The target is a phage ABA sandwich domain-containing protein from Paenibacillus.

Target sequence: MNEQQIRDMKPGPEMDRLIAKTLYNARPCGLEGREDMFIIIGDFGPNDARPFLGGWYDRHWSTTEEKAWESIPKYSIDISAAWEIFVKFDMPILKKWFDQDDTDWYTCRIGTIIISARTAPEAICKAALLAIGGAES

Starting binder sequence: GDVVIIRVTAEFAPELREVYRKVQAAGGRDSPELREQMIRVLEKVIRANDDPGAEEFARAVERMRFRNLLELLEMYLEQAEAAEAEERRRQ

Predicted complex (target, then binder):
């Protein structure tokens, strides 16, 4: 995915999944012998592969992969979820300031990327994706 | 637009540094002249990125309080100086 696609992507499930895949290697996990049990797992550190929902309990599993993906954190709209992304980077910066008649502006710096956007979750997620995507390109 | 991507290249470091030095020499004191100089260099950086949101954000910068302008100037200067250092390492 190129920079323009990330820039133009709207906050929502697509961005949340891209964040989860890019930063946590998010992937579906099934149960052997069961075609109706799926959960999304990620890598949260060395030897720390686990579900995004915080547990392996049956009630956290979904009947399809698509439904399992719907349960990952809403990184691009929920500031608590976005903060988990923000703090993963070295010396990140987030600044808030007001515009006249509009909503707030937020400026996020991660690495060499500076994003200004109308919400903090969007600024954080796009800065993170571009900072990592730029390194991989 | 509602989003702008900014990358600050080494070429802006001298101008950003000079404006920052003037603000520091004035003790960080708000003044119309320093405000105008900060806005001018920040807009130059913003518009250099050729981003669809650059013009809208530049206009928003024109309305920022002095302290917010100074914080943005510091951020852009830090990035410009990092870019200078990286260029030196590659020589």
């Amino acid at each position: 995915m190129n920079e323009q696609q990330i820039r133009d992507m709207k906050p929502g499930p697509e961005m949340d999944r891209l964040i989860a895949k890019t930063l946590y290697n998010a992937r579906p996990c099934g149960l052997e012998g069961r075609e109706d049990m799926f959960i999304i797992i990620g890598d949260f550190g060395p030897n720390d592969a686990r579900p995004f929902l915080g547990g392996w309990y049956d009630r956290h599993w979904s009947t399809t992969e698509e439904k399992a993906w719907e349960s990952i954190p809403k990184y691009s709209i929920d500031i608590s979820a976005a903060w988990e992304i923000f703090v993963k980077f070295d010396m990140p910066i987030l600044k808030k300031w007001f515009d006249q008649d509009d909503t707030d502006w937020y400026t996020c710096r991660i690495g060499t990327i500076i994003i200004s956007a109308r919400t903090a979750p969007e600024a954080i997620c796009k800065a993170a994706l571009l900072a990592i995507g730029g390194a991989e390109s | 637009g509602d989003v702008v991507i900014i990358r600050v290249t080494a070429e802006f470091a001298p101008e950003l540094r000079e404006v920052y030095r003037k603000v520091q020499a004035a003790g960080g004191r708000d003044s119309p002249e320093l405000r105008e100089q900060m806005i001018r260099v920040l807009e130059k950086v913003i518009r250099a990125n050729d981003d669809p949101g650059a013009e809208e954000f530049a206009r928003a910068v024109e309305r920022m309080r002095f302290r917010n302008l100074l914080e943005l100037l510091e951020m852009y200067l830090e990035q410009a100086e990092a870019a200078e250092a990286e260029e030196r390492r590659r020589q």

All structures and binding changes here are computed predictions, not experimental observations.

## Candidate 1: D51T

Is D51T going to bind worse than the starting design, the first incumbent? Yes, far worse by prediction. Binder loop residue D51 packs against target R7 and forms a salt bridge with it. Neutral threonine only grazes that arginine, so the lost charge pair is a likely cause.

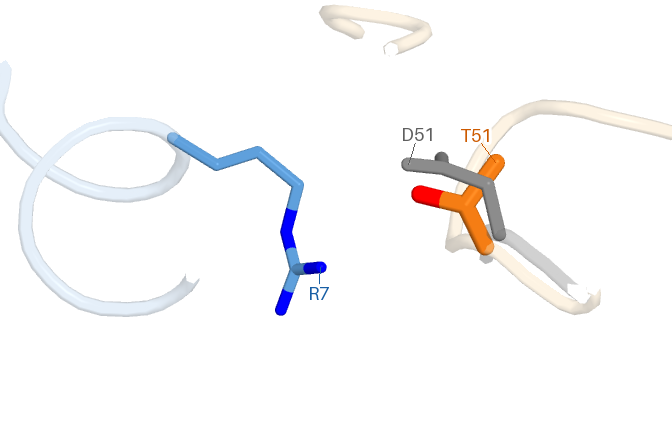
D51T beside target R7, with the old side chain gray, the new one orange and target residues blue. Throughout, dashed lines are the polar contacts of just the one model drawn; only those that persist from model to model count as bonds in the text.

## Candidate 2: V3Q

Is V3Q a stronger binder, a weaker one, or unchanged? Much weaker, as modelled. In the binder's strand, V3 hydrogen-bonds through its backbone to target R7. Glutamine instead bonds to that residue's backbone and rests on target A117. These contacts may not make up for losing valine, which suits strands well.

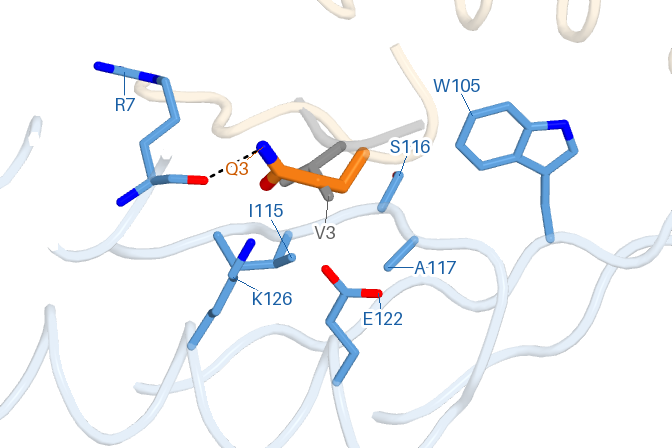
V3Q with target R7, A117, E122 and K126.

## Candidate 3: E71T

If E71T is introduced, does binding go down? Yes, predicted binding drops sharply. E71, in the binder's fourth helix, forms a salt bridge with target K95. Threonine still packs on the lysine but cannot pair with its charge, suggesting that the acid matters.

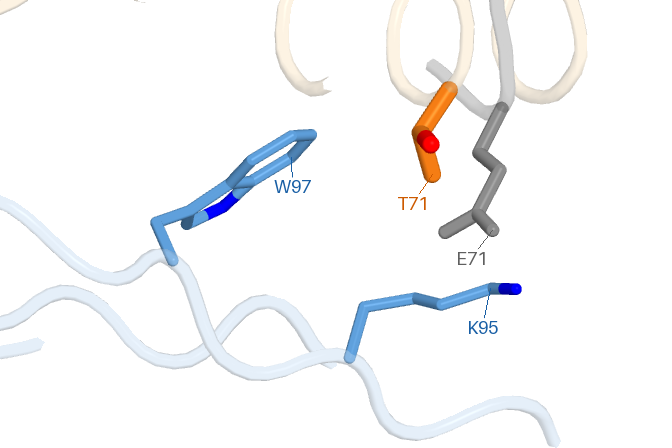
E71T with target K95 and W97.

## Candidate 4: G1L

How does G1L affect the bound state? The modelled complex is essentially unaltered. Glycine and leucine at the binder's N-terminus both merely brush target W105, so the added bulk seems to find little use.

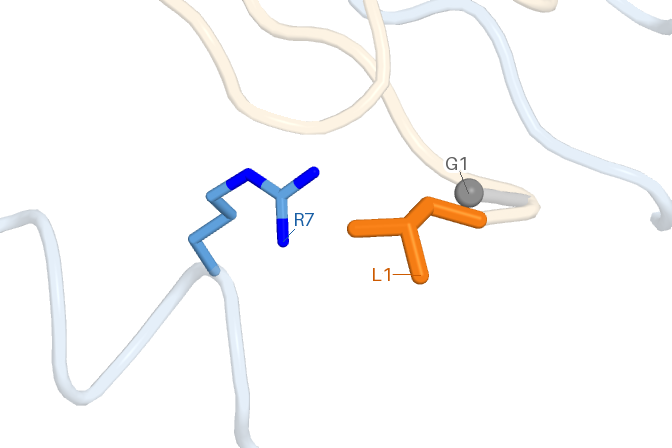
G1L with target R7.

## Candidate 5: V3A

Will V3A bind worse? Yes, it is predicted to. Alanine touches target A117, E122 and K126, but the backbone hydrogen bond to target R7 disappears, as does binder P52's packing there. Since glutamine also fares badly, valine's branched shape may help position the strand.

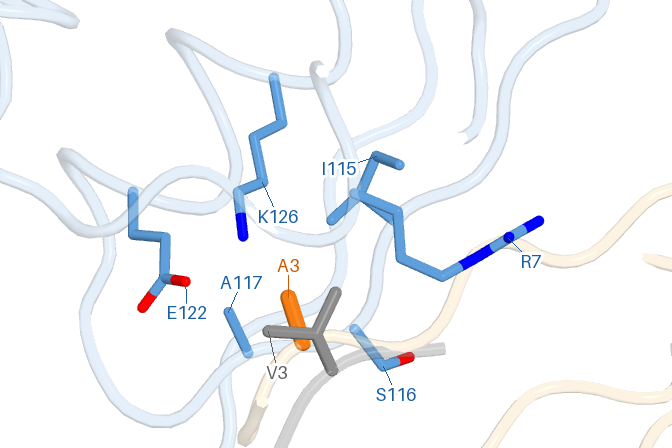
V3A with target R7, A117, E122 and K126.

## Candidate 6: I5A

Where does I5A fall: stronger, weaker or unchanged? Stronger by prediction, and it becomes the incumbent. In the binder's strand, I5 packs against target E3, R7, I115 and L130. Alanine keeps only target R7, adding a backbone hydrogen bond to it as binder V3 loses its own.

Binder V3 now packs on target A117 and E122, and binder D2 pairs backbones with target R118. The smaller side chain may let the strand settle better, outweighing the lost packing.

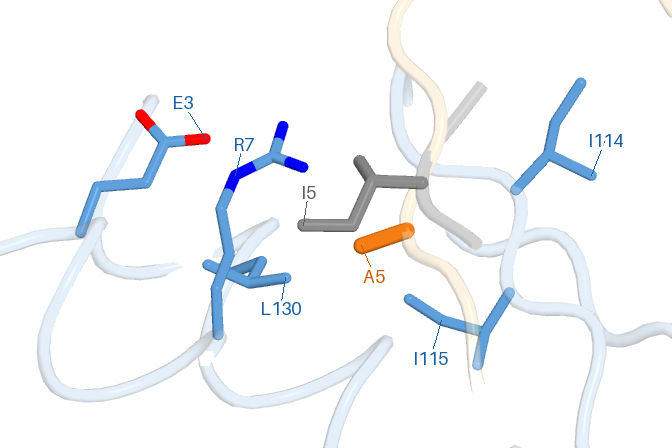
I5A with target E3, R7, I115 and L130.

## Candidate 7: D51E

Does adding D51E lower binding? Yes, the predicted drop is large. Aspartate forms a salt bridge with target R7, whereas the glutamate variant has no reliable pose from which to read contacts. Taken with threonine, this suggests the binder loop needs aspartate's short reach as well as its charge.

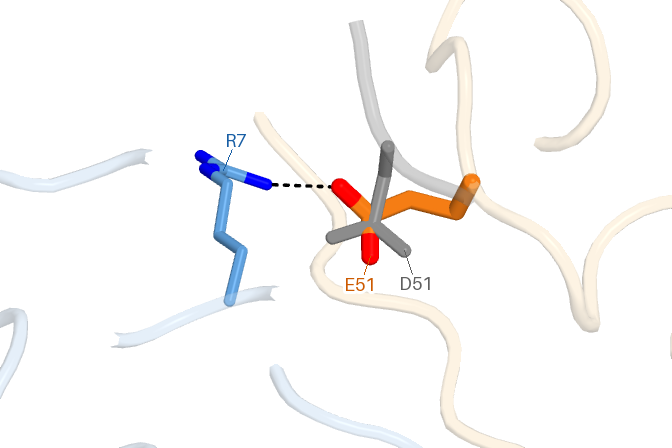
D51E beside target R7.

## Candidate 8: R7K

What does binder R7K do to the bound state? It is computed to destabilise it. Despite lying near the like-charged target R7, this loop arginine forms a salt bridge with target E3, packs on I113, and hydrogen-bonds to T112 and the L130 backbone. Lysine keeps the bridge and packing but loses the hydrogen bonds, probably because it lacks arginine's broad, donor-rich tip.

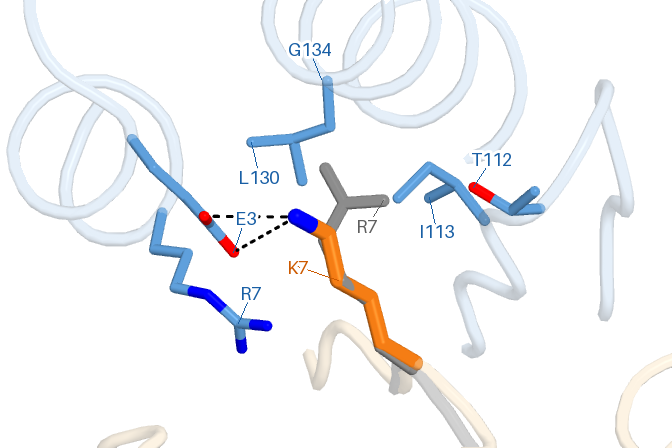
Binder R7K with target E3, R7, T112, I113 and L130.

## Candidate 9: G1S

Is G1S going to bind worse? No, it is predicted to bind better and takes over as incumbent, with I5A retained. Neither glycine nor serine at the binder's tip holds a lasting target contact, and binder D2 loses its backbone bond to target R118. The contacts do not explain the gain.

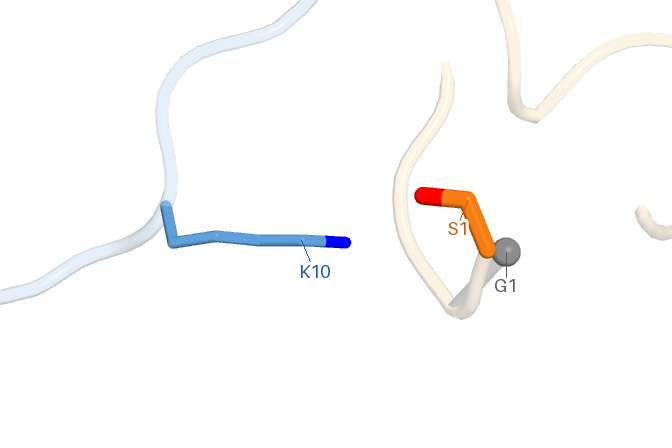
G1S with target K10.

## Candidate 10: V8F

Which bin fits V8F: stronger, weaker or no change? Weaker, in the prediction. Binder V8, just past the strand, skims target I114, and phenylalanine packs against it. However, neighbouring binder R7 loses its contacts with target T112, I113 and L130. The ring may displace a more valuable side chain.

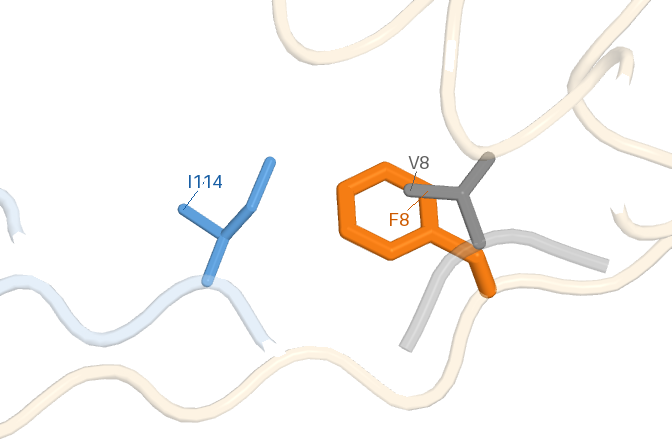
V8F beside target I114.

## Candidate 11: Y76S

Does binding fall with Y76S? Yes, steeply, by prediction. Y76, in the binder's fourth helix, packs on target I114. With serine the complex cannot be placed with confidence. Losing the ring may remove support for the interface or the binder's fold, though this is uncertain.

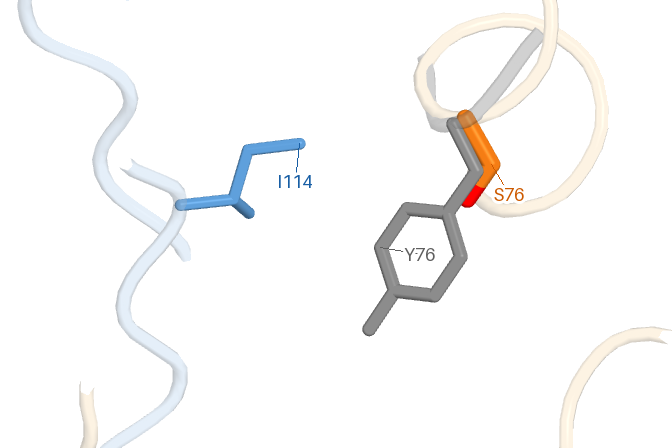
Y76S laid onto the earlier design's pose, beside target I114.

## Candidate 12: R65K

How is the bound state affected by R65K? The modelled complex is destabilised. Binder loop residue R65 forms a salt bridge with target D102, while lysine finds no persistent partner. Binder R63 and M64 also lose backbone hydrogen bonds to target Q100. Positive charge alone seems insufficient, and arginine's reach may hold these loops together.

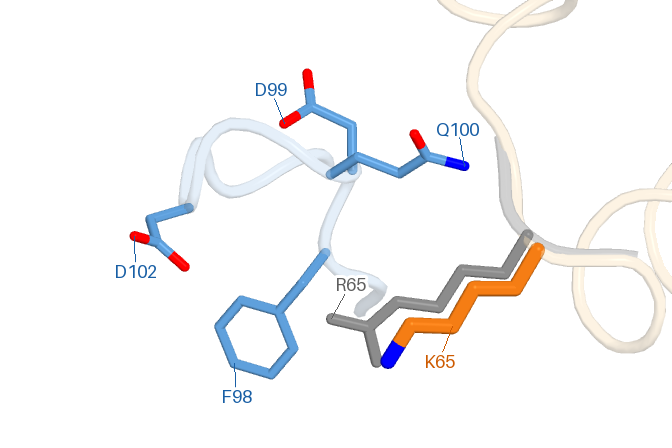
R65K with target F98, D99, Q100 and D102.

## Candidate 13: V4A

Will V4A be a poorer binder? Yes, much poorer by prediction. In the binder's strand, V4 both pairs backbones with target S116 and packs against it. Alanine keeps only the pairing, and binder M75 and Q79 stop packing on target R109. Valine's bulk probably helps seat the strand.

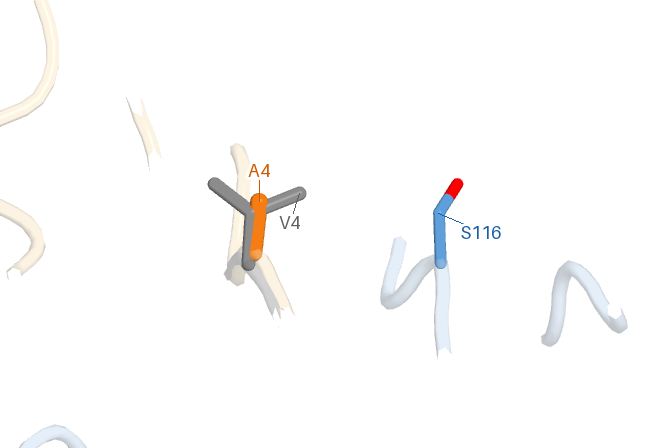
V4A beside target S116.

## Candidate 14: D50E

Is D50E stronger, weaker or unchanged? Predicted binding is about unchanged, so the incumbent stays. Binder loop residue D50 hydrogen-bonds through its backbone to target Q4, which glutamate only grazes. That contact appears to contribute little.

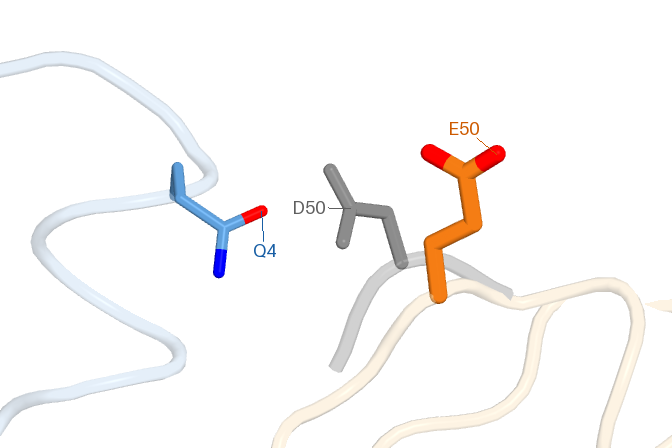
D50E beside target Q4.

## Candidate 15: A60L

If A60L goes in, does binding go down? No, predicted binding rises, and it joins G1S and I5A in the incumbent. A60, in the binder's third helix, packs on target W105. Leucine keeps this contact and also reaches target D99, plausibly filling spare room beside the tryptophan.

Nearby, binder R65 gains a hydrogen bond to the D99 backbone, while binder R63 loses its salt bridge to D99. Binder R63 and M64 also give up their backbone bonds to target Q100.

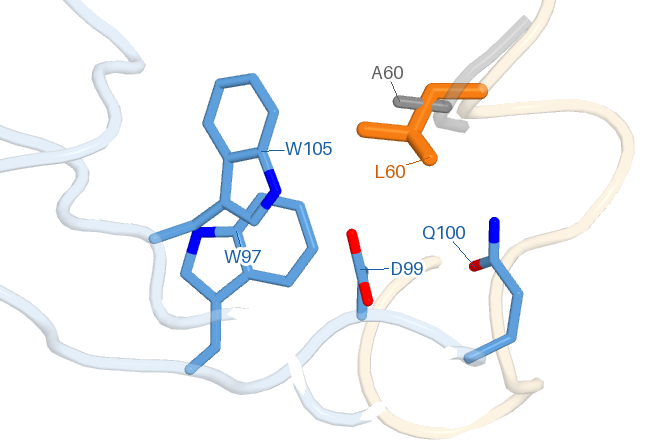
A60L with target W97, D99, Q100 and W105.

## Candidate 16: Y76F

What is the impact of Y76F on the bound state? It is computed to be strongly destabilised. Phenylalanine packs on target I114 just as tyrosine does, but binder A5 loses its backbone bond to target R7, and binder R7 lets go of target T112 and I113. Tyrosine's hydroxyl shows no target contact, so its role may be indirect. Together with serine, this suggests that both ring and hydroxyl matter.

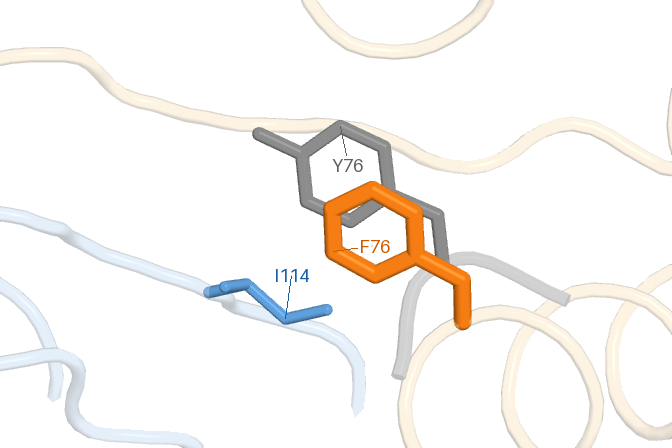
Y76F beside target I114.

## What the predictions favor

The best design carries G1S+I5A+A60L. It has a confidently modelled interface and is predicted to bind far better than the start.

Final binder sequence: SDVVAIRVTAEFAPELREVYRKVQAAGGRDSPELREQMIRVLEKVIRANDDPGAEEFARLVERMRFRNLLELLEMYLEQAEAAEAEERRRQ

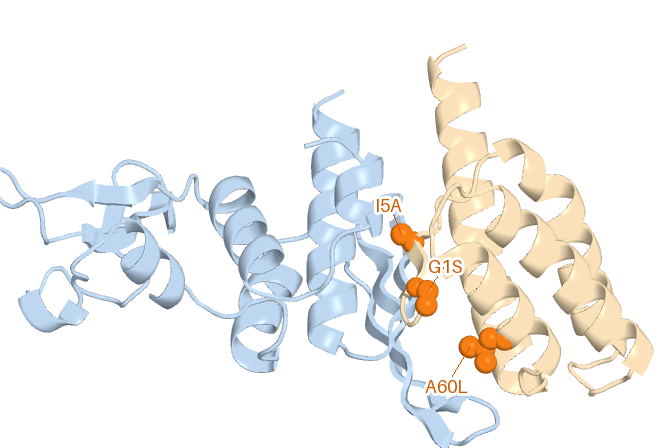
The whole final complex, with the target pale blue, the binder pale orange and side chains that differ from the start as orange spheres.

The predictions favor a binder strand whose V4 and I6 pair backbones with target S116 and I114, with valines at binder positions 3 and 4 and a small alanine at 5. On the helices, they favor leucine at 60 against target W105 and tyrosine at 76 against target I114. Serine is preferred at binder position 1, for unclear reasons.

Around this core, the favored charge pairs are binder D51 with target R7, binder E71 with target K95, binder R7 with target E3, and binder R65 with target D102.

The predictions argue against neutralising binder D51 or E71, shrinking V4 or Y76, and adding a ring at binder position 8. Conservative swaps also need care: lysine for arginine at 7 or 65, glutamate for aspartate at 51, and phenylalanine for tyrosine at 76 all weaken modelled binding.